# Varying a nanobody against thiamine-monophosphate kinase

Our target is thiamine-monophosphate kinase (ThiL) from Prochlorococcus marinus.

Target sequence: MLKEENTQEILHDLGEQEILNRLRKYMDYGQIDDDTALIKSYKKELIINTDMLVEDVHFSEITTNPNHIGWKAVATNLSDLACSGLEEVIGITVGLSAPSSTPWSWVDGVYTGIKAALNKFGGKLLGGDCSNGKQKTLCITALGTKGPLNLHRSNARPGDYLITSGPHGLSRLGLSLLLSDPITKSINVPNLLKEHAIKAHQEPQPPIKALQTLLKCKPYAMPWNAAATDSSDGLLEAIESLCRSSNCTAVVDHKNLPKHADWPSGKQWNDWCLEGGEDFELVVSLPPNWAKAWLKAMPCTKAIGRMKEGPAKAMWSNGETIQKAMDTKFEHF

Starting nanobody, numbered sequentially along its chain: QLQLVESGGGLVQAGGSLRLSCTASGFSYDMGWFRQGPGKEREFVASITVSGGSTYYADSVKGRFTISRDNAKNTLYLQMNSLKSEDTAVYYCAAVYEFQTTEPRDYNYWGKGTRVTVSS

In silico complex, binder last:
């Protein structure tokens, strides 16, 4: 208990110039010395997204470490781009605000996670800025090229299959495990499910591979249009958003909820699957032939229901409107 | 095809230390160390996620071994301290695209291994 805990280098003691010098290893040679980055974009539409991650709002040191925070910041931005038909990631910029007392190891960990995600999913760290602030905050802008799919929430049509790119509820379970929530202690969650859930929360995977496979599976005779949105705010919200934008009813079969293979039974677990959030998957509405091809080509996908004519709402197959059981909608103001 | 090359194995006395390295031709994977003792099946030792943020250890090595990765150098490490004769094995570096596990069959890529012998 007597070791010197203040031997870590903090941002105040390093100063801005030394911080920037240390960040050079995360960028292409010479890039940190320029105020702007040159983008060689030529023939394709570009897509751009900005997200903020704020301490105690979007992340907590109780549930994540700096590497996780950096990874998550990239992954959330790339999920937004994927839902807009991303072809290739060009790169990101990073605005970082943190107290002067922040250890350098925290900043280094964040950039390690950022670089790891870029190396996996594509793109470069194009630049950014660091500033003193009271609360740790990341602001990431991501840039990519748009591919040929015209993905829009309004493109769903009656007769379409409603499909998810992967299981839902994992991030919410991961959060509960990391917080030692009593509900996760009252049942025996298999170790594999625990590991998957914790990873889904700490190191989410944007649905880039699912998008690429969706593109490859398009029947040649069909238009390049499909209905899609992401499920970062929850599966039910994603489904309802498709319904509102397309003026269709989604009919969901309770037995087809997109659960992990070891997902427990019960109302709480179904509620987390529907409403847990931060599951960064595609929720897609497709004509039957395209849907069948995608389901076959990508085993993690699951048909969860059908779109039909009717009021803009989500309904169970028995005709009952799906009711929100959790208050999962987050609003900043 | 991902290539994994281990190094750093050798002979060491019980209580000693050894550091294994694994260089990879690509490094956007969850990574792990497994080992195979004489006449035994391959067993999990440690794993680390692609971001470097999460590490996992078999109970038999927890507190004695440390897994780490340097993504800039495409290198995975295993620092082995307080070595015991039971740690004698061929150590393998392994990679999986998305989800590390303790099961060898879930890993897609393997190195050829490096031998560690702990003498009493």
């Amino acid at each position: 208990m007597l070791k010197e805990e203040n031997t870590q280098e903090i941002l105040h003691d390093l100063g801005e110039q030394e911080i920037l010098n240390r960040l050079r290893k995360y960028m292409d040679y010479g890039q940190i010395d320029d105020d702007t980055a040159l983008i060689k974009s030529y023939k394709k539409e570009l897509i751009i997204n900005t997200d903020m991650l704020v301490e105690d709002v979007h992340f907590s040191e109780i549930t994540t470490n700096p590497n996780h925070i950096g990874w998550k910041a990239v992954a959330t931005n790339l999920s937004d781009l994927a839902c807009s038909g991303l072809e290739e990631v060009i790169g990101i910029t990073v605005g970082l605000s943190a107290p002067s007392s922040t250890p350098w190891s925290w900043v280094d960990g964040v950039y390690t996670g950022i670089k790891a995600a870029l190396n996996k999913f594509g793109g470069k760290l194009l630049g950014g800025d660091c500033s003193n602030g009271k609360q740790k905050t990341l602001c990431i802008t991501a840039l990519g090229t748009k591919g040929p799919l015209n993905l829009h929430r309004s493109n769903a049509r009656p007769g379409d299959y409603l499909i998810t790119s992967g299981p839902h509820g994992l991030s919410r379970l991961g959060l509960s495990l990391l917080l030692s929530d009593p509900i996760t202690k009252s049942i025996n969650v298999p170790n594999l499910l625990k590991e998957h859930a914790i990873k889904a929360h700490q190191e989410p995977q944007p649905p880039i591979k699912a998008l690429q496979t969706l593109l490859k599976c398009k029947p040649y005779a069909m238009p390049w249009n499909a209905a899609a949105t992401d499920s970062s705010d929850g599966l039910l919200e994603a489904i309802e958003s498709l319904c509102r934008s397309s003026n269709c009813t989604a009919v969901v079969d309770h037995k087809n909820l997109p659960k992990h293979a070891d997902w427990p039974s019960g109302k709480q677990w179904n509620d987390w699957c529907l409403e847990g959030g931060e599951d960064f998957e595609l929720v897609v509405s497709l004509p039957p032939n395209w849907a069948k091809a995608w389901l076959k080509a990508m085993p993690c996908t699951k048909a969860i229901g059908r779109m039909k004519e009717g009021p803009a709402k989500a309904m169970w197959s028995n005709g009952e409107t799906i009711q929100k059981a959790m208050d999962t909608k987050f609003e900043h103001f | 095809q991902l290539q994994l090359v281990e190094s750093g194995g050798g002979l060491v006395q019980a209580g000693g230390s050894l550091r294994l390295s694994c260089t990879a031709s690509g490094f956007s994977y969850d990574m792990g160390w497994f080992r195979q003792g004489p006449g035994k099946e391959r067993e999990f030792v440690a794993s680390i996620t692609v971001s470097g943020g999460s590490t996992y250890y078999a109970d038999s090595v927890k507190g004695r071994f440390t897994i780490s990765r340097d993504n800039a150098k495409n290198t995975l490490y295993l620092q082995m301290n307080s070595l015991k004769s039971e740690d004698t094995a061929v150590y393998y570096c392994a990679a999986v695209y998305e989800f590390q596990t303790t099961e060898p069959r879930d890993y897609n890529y393997w190195g050829k291994g490096t031998r560690v012998t702990v003498s009493s």

Every structure here is computed, and every effect comes from comparing predicted interfaces, so nothing is measured.

## 1. D106M

We begin with D106M, binder against target: a large predicted regression from the starting sequence, our first working design. The binder's D106, in the CDR3 loop, has no steady target contact, yet with methionine there the nanobody cannot be placed reliably. The contacts don't explain why, and we keep the aspartate.

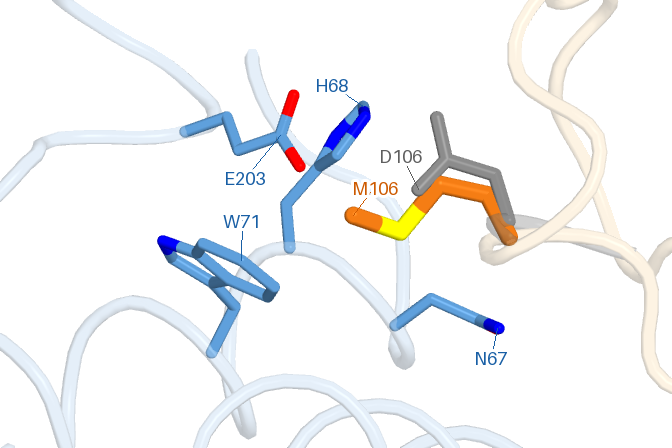
D106M with the old binder laid onto the new pose, showing the old side chain in gray, the new in orange, and target N67, H68, W71 and E203 in blue. Throughout, dashed lines are the polar contacts of just the one model drawn; the text follows the consensus of the predictions, so the two can differ.

## 2. D30W

The modelled interaction of the D30W variant loses much of its strength against the working design. In CDR1, the binder's D30 forms a salt bridge with target K199, although it also lies near the negatively charged target E203. With tryptophan, no convincing pose emerges. Lost charge and added bulk are both plausible causes, and D30 stays.

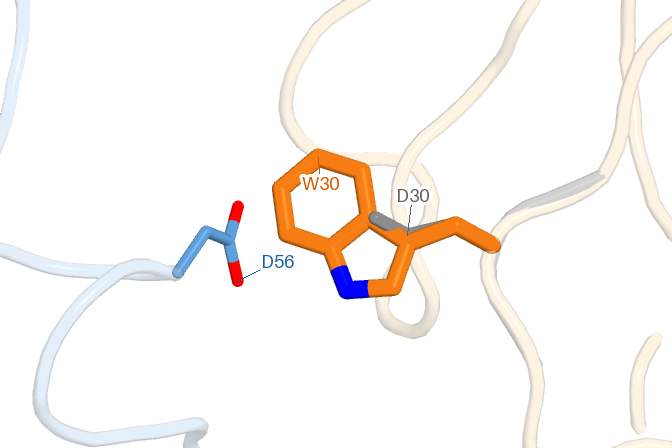
D30W, with the old binder laid onto the new pose and target D56 drawn.

## 3. T49H

The likely effect of T49H is that predicted binding gets much weaker. The binder's T49, in CDR2, rests against target E203 and hydrogen-bonds to it. Histidine leaves the docking uncertain, perhaps because its ring cannot fit where a small hydroxyl side chain does. We set it aside.

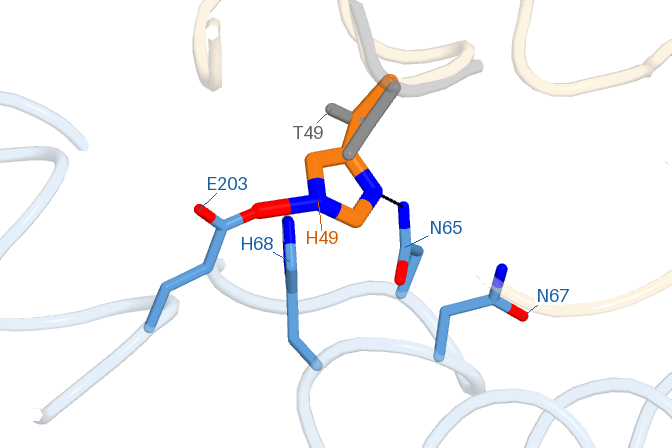
T49H, with the old binder overlaid on the new pose, beside target N65, N67, H68 and E203.

## 4. D106E

Now D106E against the target: a predicted improvement on the working design. Neither acid holds a steady target contact, so look at the rest of the binder. Its T101 gains a hydrogen bond to target E195, while its S28 loses hydrogen bonds to the backbone of target N119 and K120, and its S51 stops leaning on target N67.

Since methionine fares so poorly here, we might infer that negative charge matters and extra length helps indirectly. We carry D106E forward.

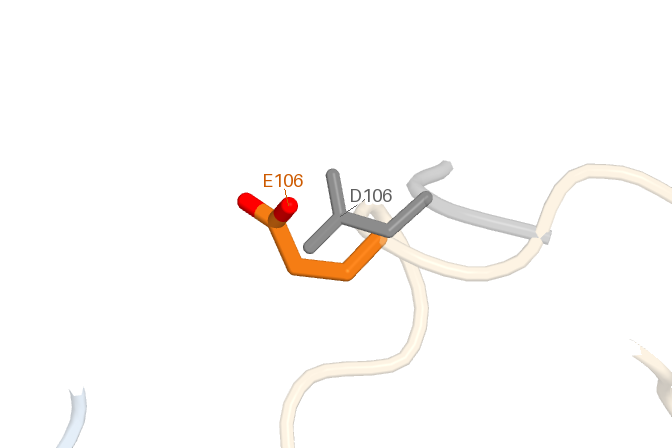
D106E, with no target residue near enough to draw.

## 5. F99I

The F99I variant is predicted to keep roughly the strength of the working design. At this CDR3 position, isoleucine lies against target H196 and K199 just as phenylalanine does, which suggests either hydrophobic group can serve. Other contacts shift both ways: for instance, binder T102 gains a hydrogen bond to target E195, and binder E98 loses its backbone hydrogen bond to target K199. We stay with F99.

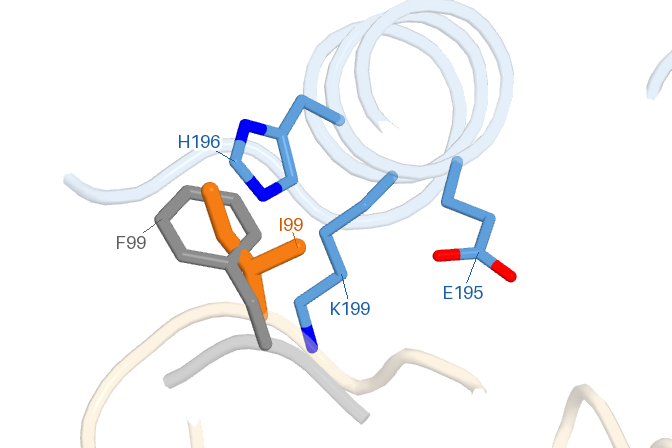
F99I beside target E195, H196 and K199.

## 6. S54G

With S54G, we expect binding to get much weaker. The binder's S54, in CDR2, hydrogen-bonds to target H68 and Q202, and with glycine there is no dependable pose. Glycine removes the hydroxyl and loosens the backbone, and either could unsettle this loop. The serine stays.

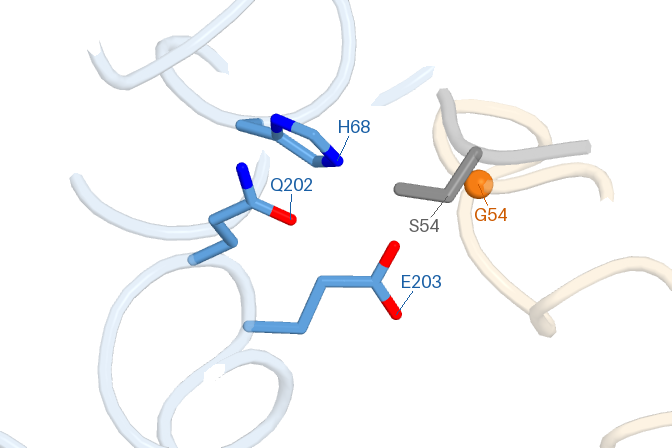
S54G beside target H68, Q202 and E203.

## 7. Q100S

Next, Q100S: a computed improvement on the working design. Both residues only graze target E195. Elsewhere, binder S51 settles back against target N67, and binder T101 trades its hydrogen bond with target E195 for packing against target L192. A smaller side chain may let CDR3 sit more comfortably, though its own contacts offer no explanation. Q100S joins the working design.

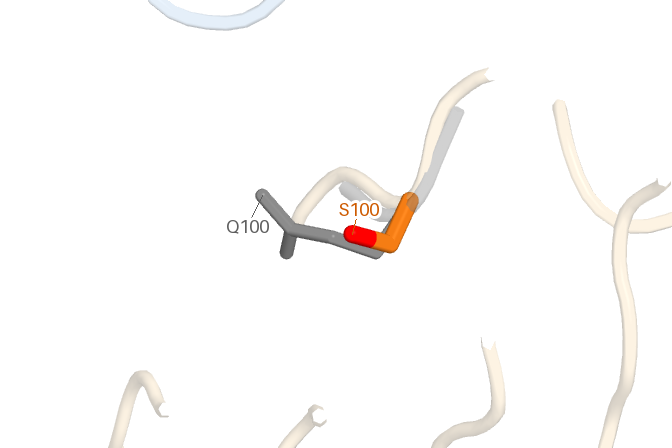
Q100S, with no target residue within drawing range.

## 8. D30Y, T101W and T102R

The variant combining D30Y, T101W and T102R loses a great deal of predicted strength. Beforehand, binder D30 pairs with target K199, binder T101 rests on target L192, and binder T102 brushes target E195. Afterwards, the nanobody's placement is unreliable. Losing the salt bridge is a reasonable suspect, given D30W, but three larger side chains arrive together and we cannot assign blame. We keep none.

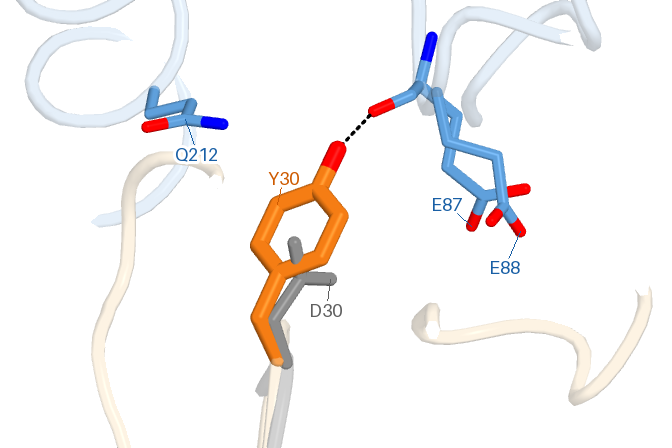
D30Y, with the old binder superimposed on the new pose, near target E87, E88 and Q212.

## 9. F99Y and T101R

The expected effect of F99Y with T101R is much weaker binding. Binder F99 lies against target H196 and K199, and binder T101 against target L192; the variant has no trustworthy pose. A new hydroxyl or positive charge may suit these packing sites poorly, but the mutations are not tested separately. The working design stands.

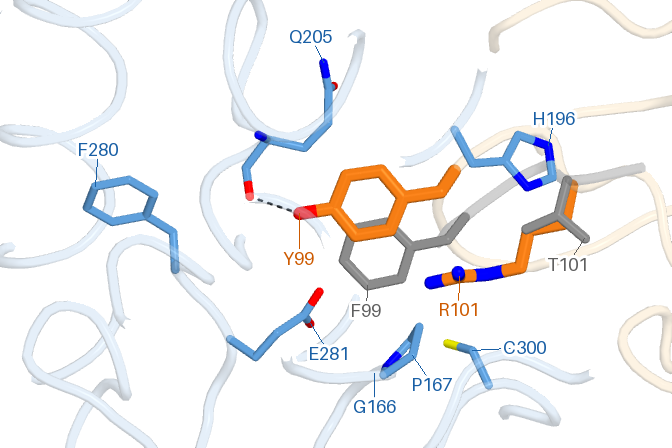
F99Y and T101R, with the old binder laid onto the new pose, among target residues including H196, Q205, F280 and E281.

## 10. S28E and T101F

S28E with T101F, binder against target: essentially no predicted change. Binder position 28, in CDR1, touches target K120 either way. The new phenylalanine lies against target E195 and K199, whereas threonine meets L192. Binder E98 gains a salt bridge to target K209, but its backbone hydrogen bond to target K199 goes, as does binder F99's packing there. These trades may cancel, and we take neither mutation from this variant.

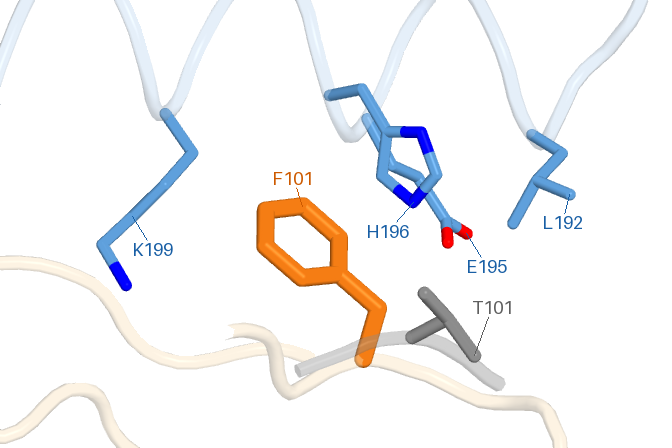
T101F beside target L192, E195, H196 and K199.

## 11. S28E, T49S and F99W

With S28E, T49S and F99W together, the modelled interaction gains strength over the working design. Binder E28 still touches target K120. Binder S49 keeps the hydrogen bond to target E203 but gives up threonine's packing against K199 and E203. Binder W99 retains target H196 and K199 and also reaches L170 and A200. Nearby, binder T102 settles against target E195, and binder E98 loses its backbone hydrogen bond to target K199.

The broader ring covering more hydrophobic surface is an attractive explanation, but no variant isolates it. All three mutations go forward.

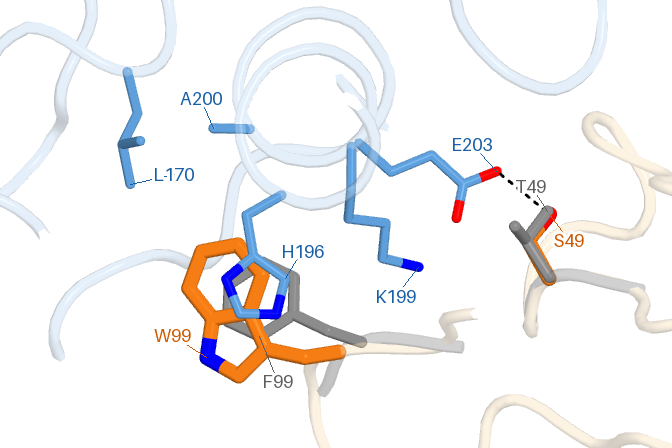
F99W and T49S with target L170, H196, K199, A200 and E203.

## 12. E98D

The likely effect of E98D is that predicted binding gets neither stronger nor weaker. The binder's E98 rests against target Q205, while the shorter aspartate only skims target K120, K199 and Q205. Binder T102 also loses its packing against target E195. Those contacts seem to contribute little here, and we retain E98.

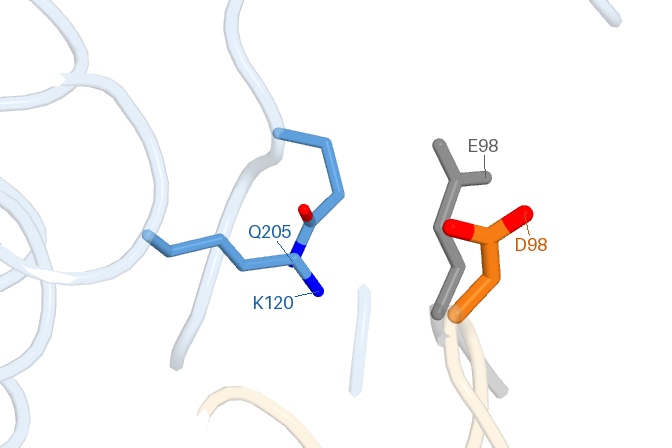
E98D beside target K120 and Q205.

## 13. D30N

Now D30N: a large predicted regression from the working design. Asparagine is about the size of aspartate but cannot form the salt bridge to target K199, and no reliable pose remains. This is our cleanest hint that the charge itself matters, outweighing any repulsion from target E203. It also fits both aromatic replacements, so D30 stays.

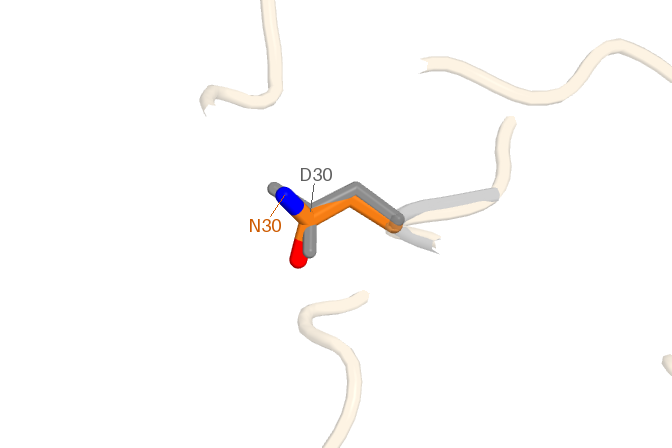
D30N, with the old binder laid onto the new pose and no target residue close enough to draw.

## 14. E98Q

The E98Q variant gains predicted strength over the working design. Glutamine rests on target Q205 just as glutamate does. The differences lie elsewhere: binder W99 adds packing against Q205 and a hydrogen bond to the backbone of target E203, and binder G53 gains a backbone hydrogen bond to target H68.

Shortening the acid makes little difference, so perhaps removing the charge lets the loop settle nearer the acidic target E203. We adopt E98Q.

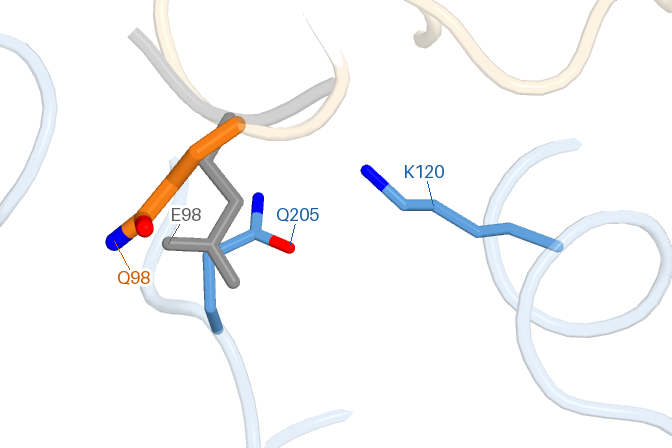
E98Q beside target K120 and Q205.

## 15. G53T

With G53T, binding is expected to get much weaker. The backbone of binder G53 hydrogen-bonds to target N65 and H68, and threonine leaves the pose in doubt. Such a close approach may leave no room for a branched side chain, or may need glycine's backbone freedom. We keep glycine.

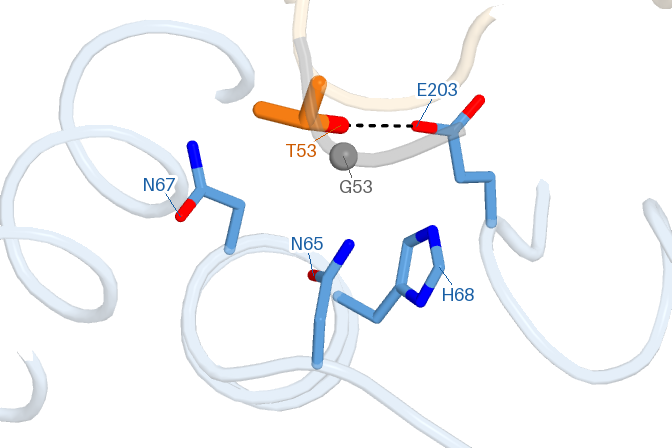
G53T beside target N65, N67, H68 and E203.

## 16. Y97W

Y97W, binder against target: about the same in prediction as the working design. In CDR3, both aromatic residues lie against target K120 and K209 and make a backbone hydrogen bond to K120. The larger ring apparently adds nothing, so Y97 remains.

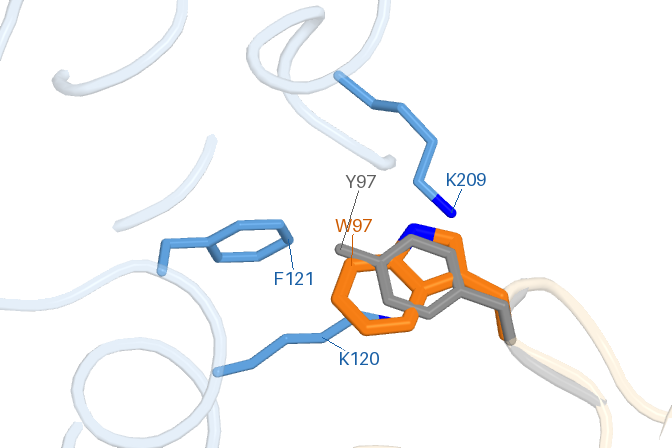
Y97W beside target K120, F121 and K209.

## The resulting design

The overall best is variant 14, which carries S28E, T49S, E98Q, F99W, Q100S and D106E. Its predicted interface is confident and ranks far above the starting one.

Final sequence: QLQLVESGGGLVQAGGSLRLSCTASGFEYDMGWFRQGPGKEREFVASISVSGGSTYYADSVKGRFTISRDNAKNTLYLQMNSLKSEDTAVYYCAAVYQWSTTEPREYNYWGKGTRVTVSS

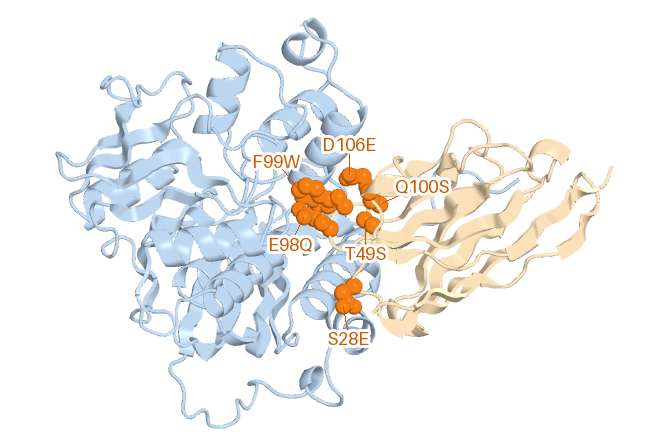
The whole final complex, with the target pale blue, the binder pale orange, and side chains that differ from the start as orange spheres.

## What this target wants

So what do the predictions favor? In the binder's CDR1, they favor aspartate at 30, paired with target K199. In CDR2, they favor small residues: a hydroxyl at 49 for target E203, glycine at 53 for target N65 and H68, and serine at 54 for H68.

In CDR3, they favor an aromatic at 97 against target K120 and K209, neutral glutamine at 98, and a hydrophobic group at 99 against target H196 and K199. Tryptophan reaches furthest there, although its benefit is never isolated. They also favor serine at 100 and glutamate at 106, which in the final model hydrogen-bond to target K199 and H196 respectively.

The predictions argue against removing the binder's charge at 30, putting methionine at 106, adding bulk at 49 or 53, stripping the side chain from 54, or combining tyrosine at 99 with arginine at 101.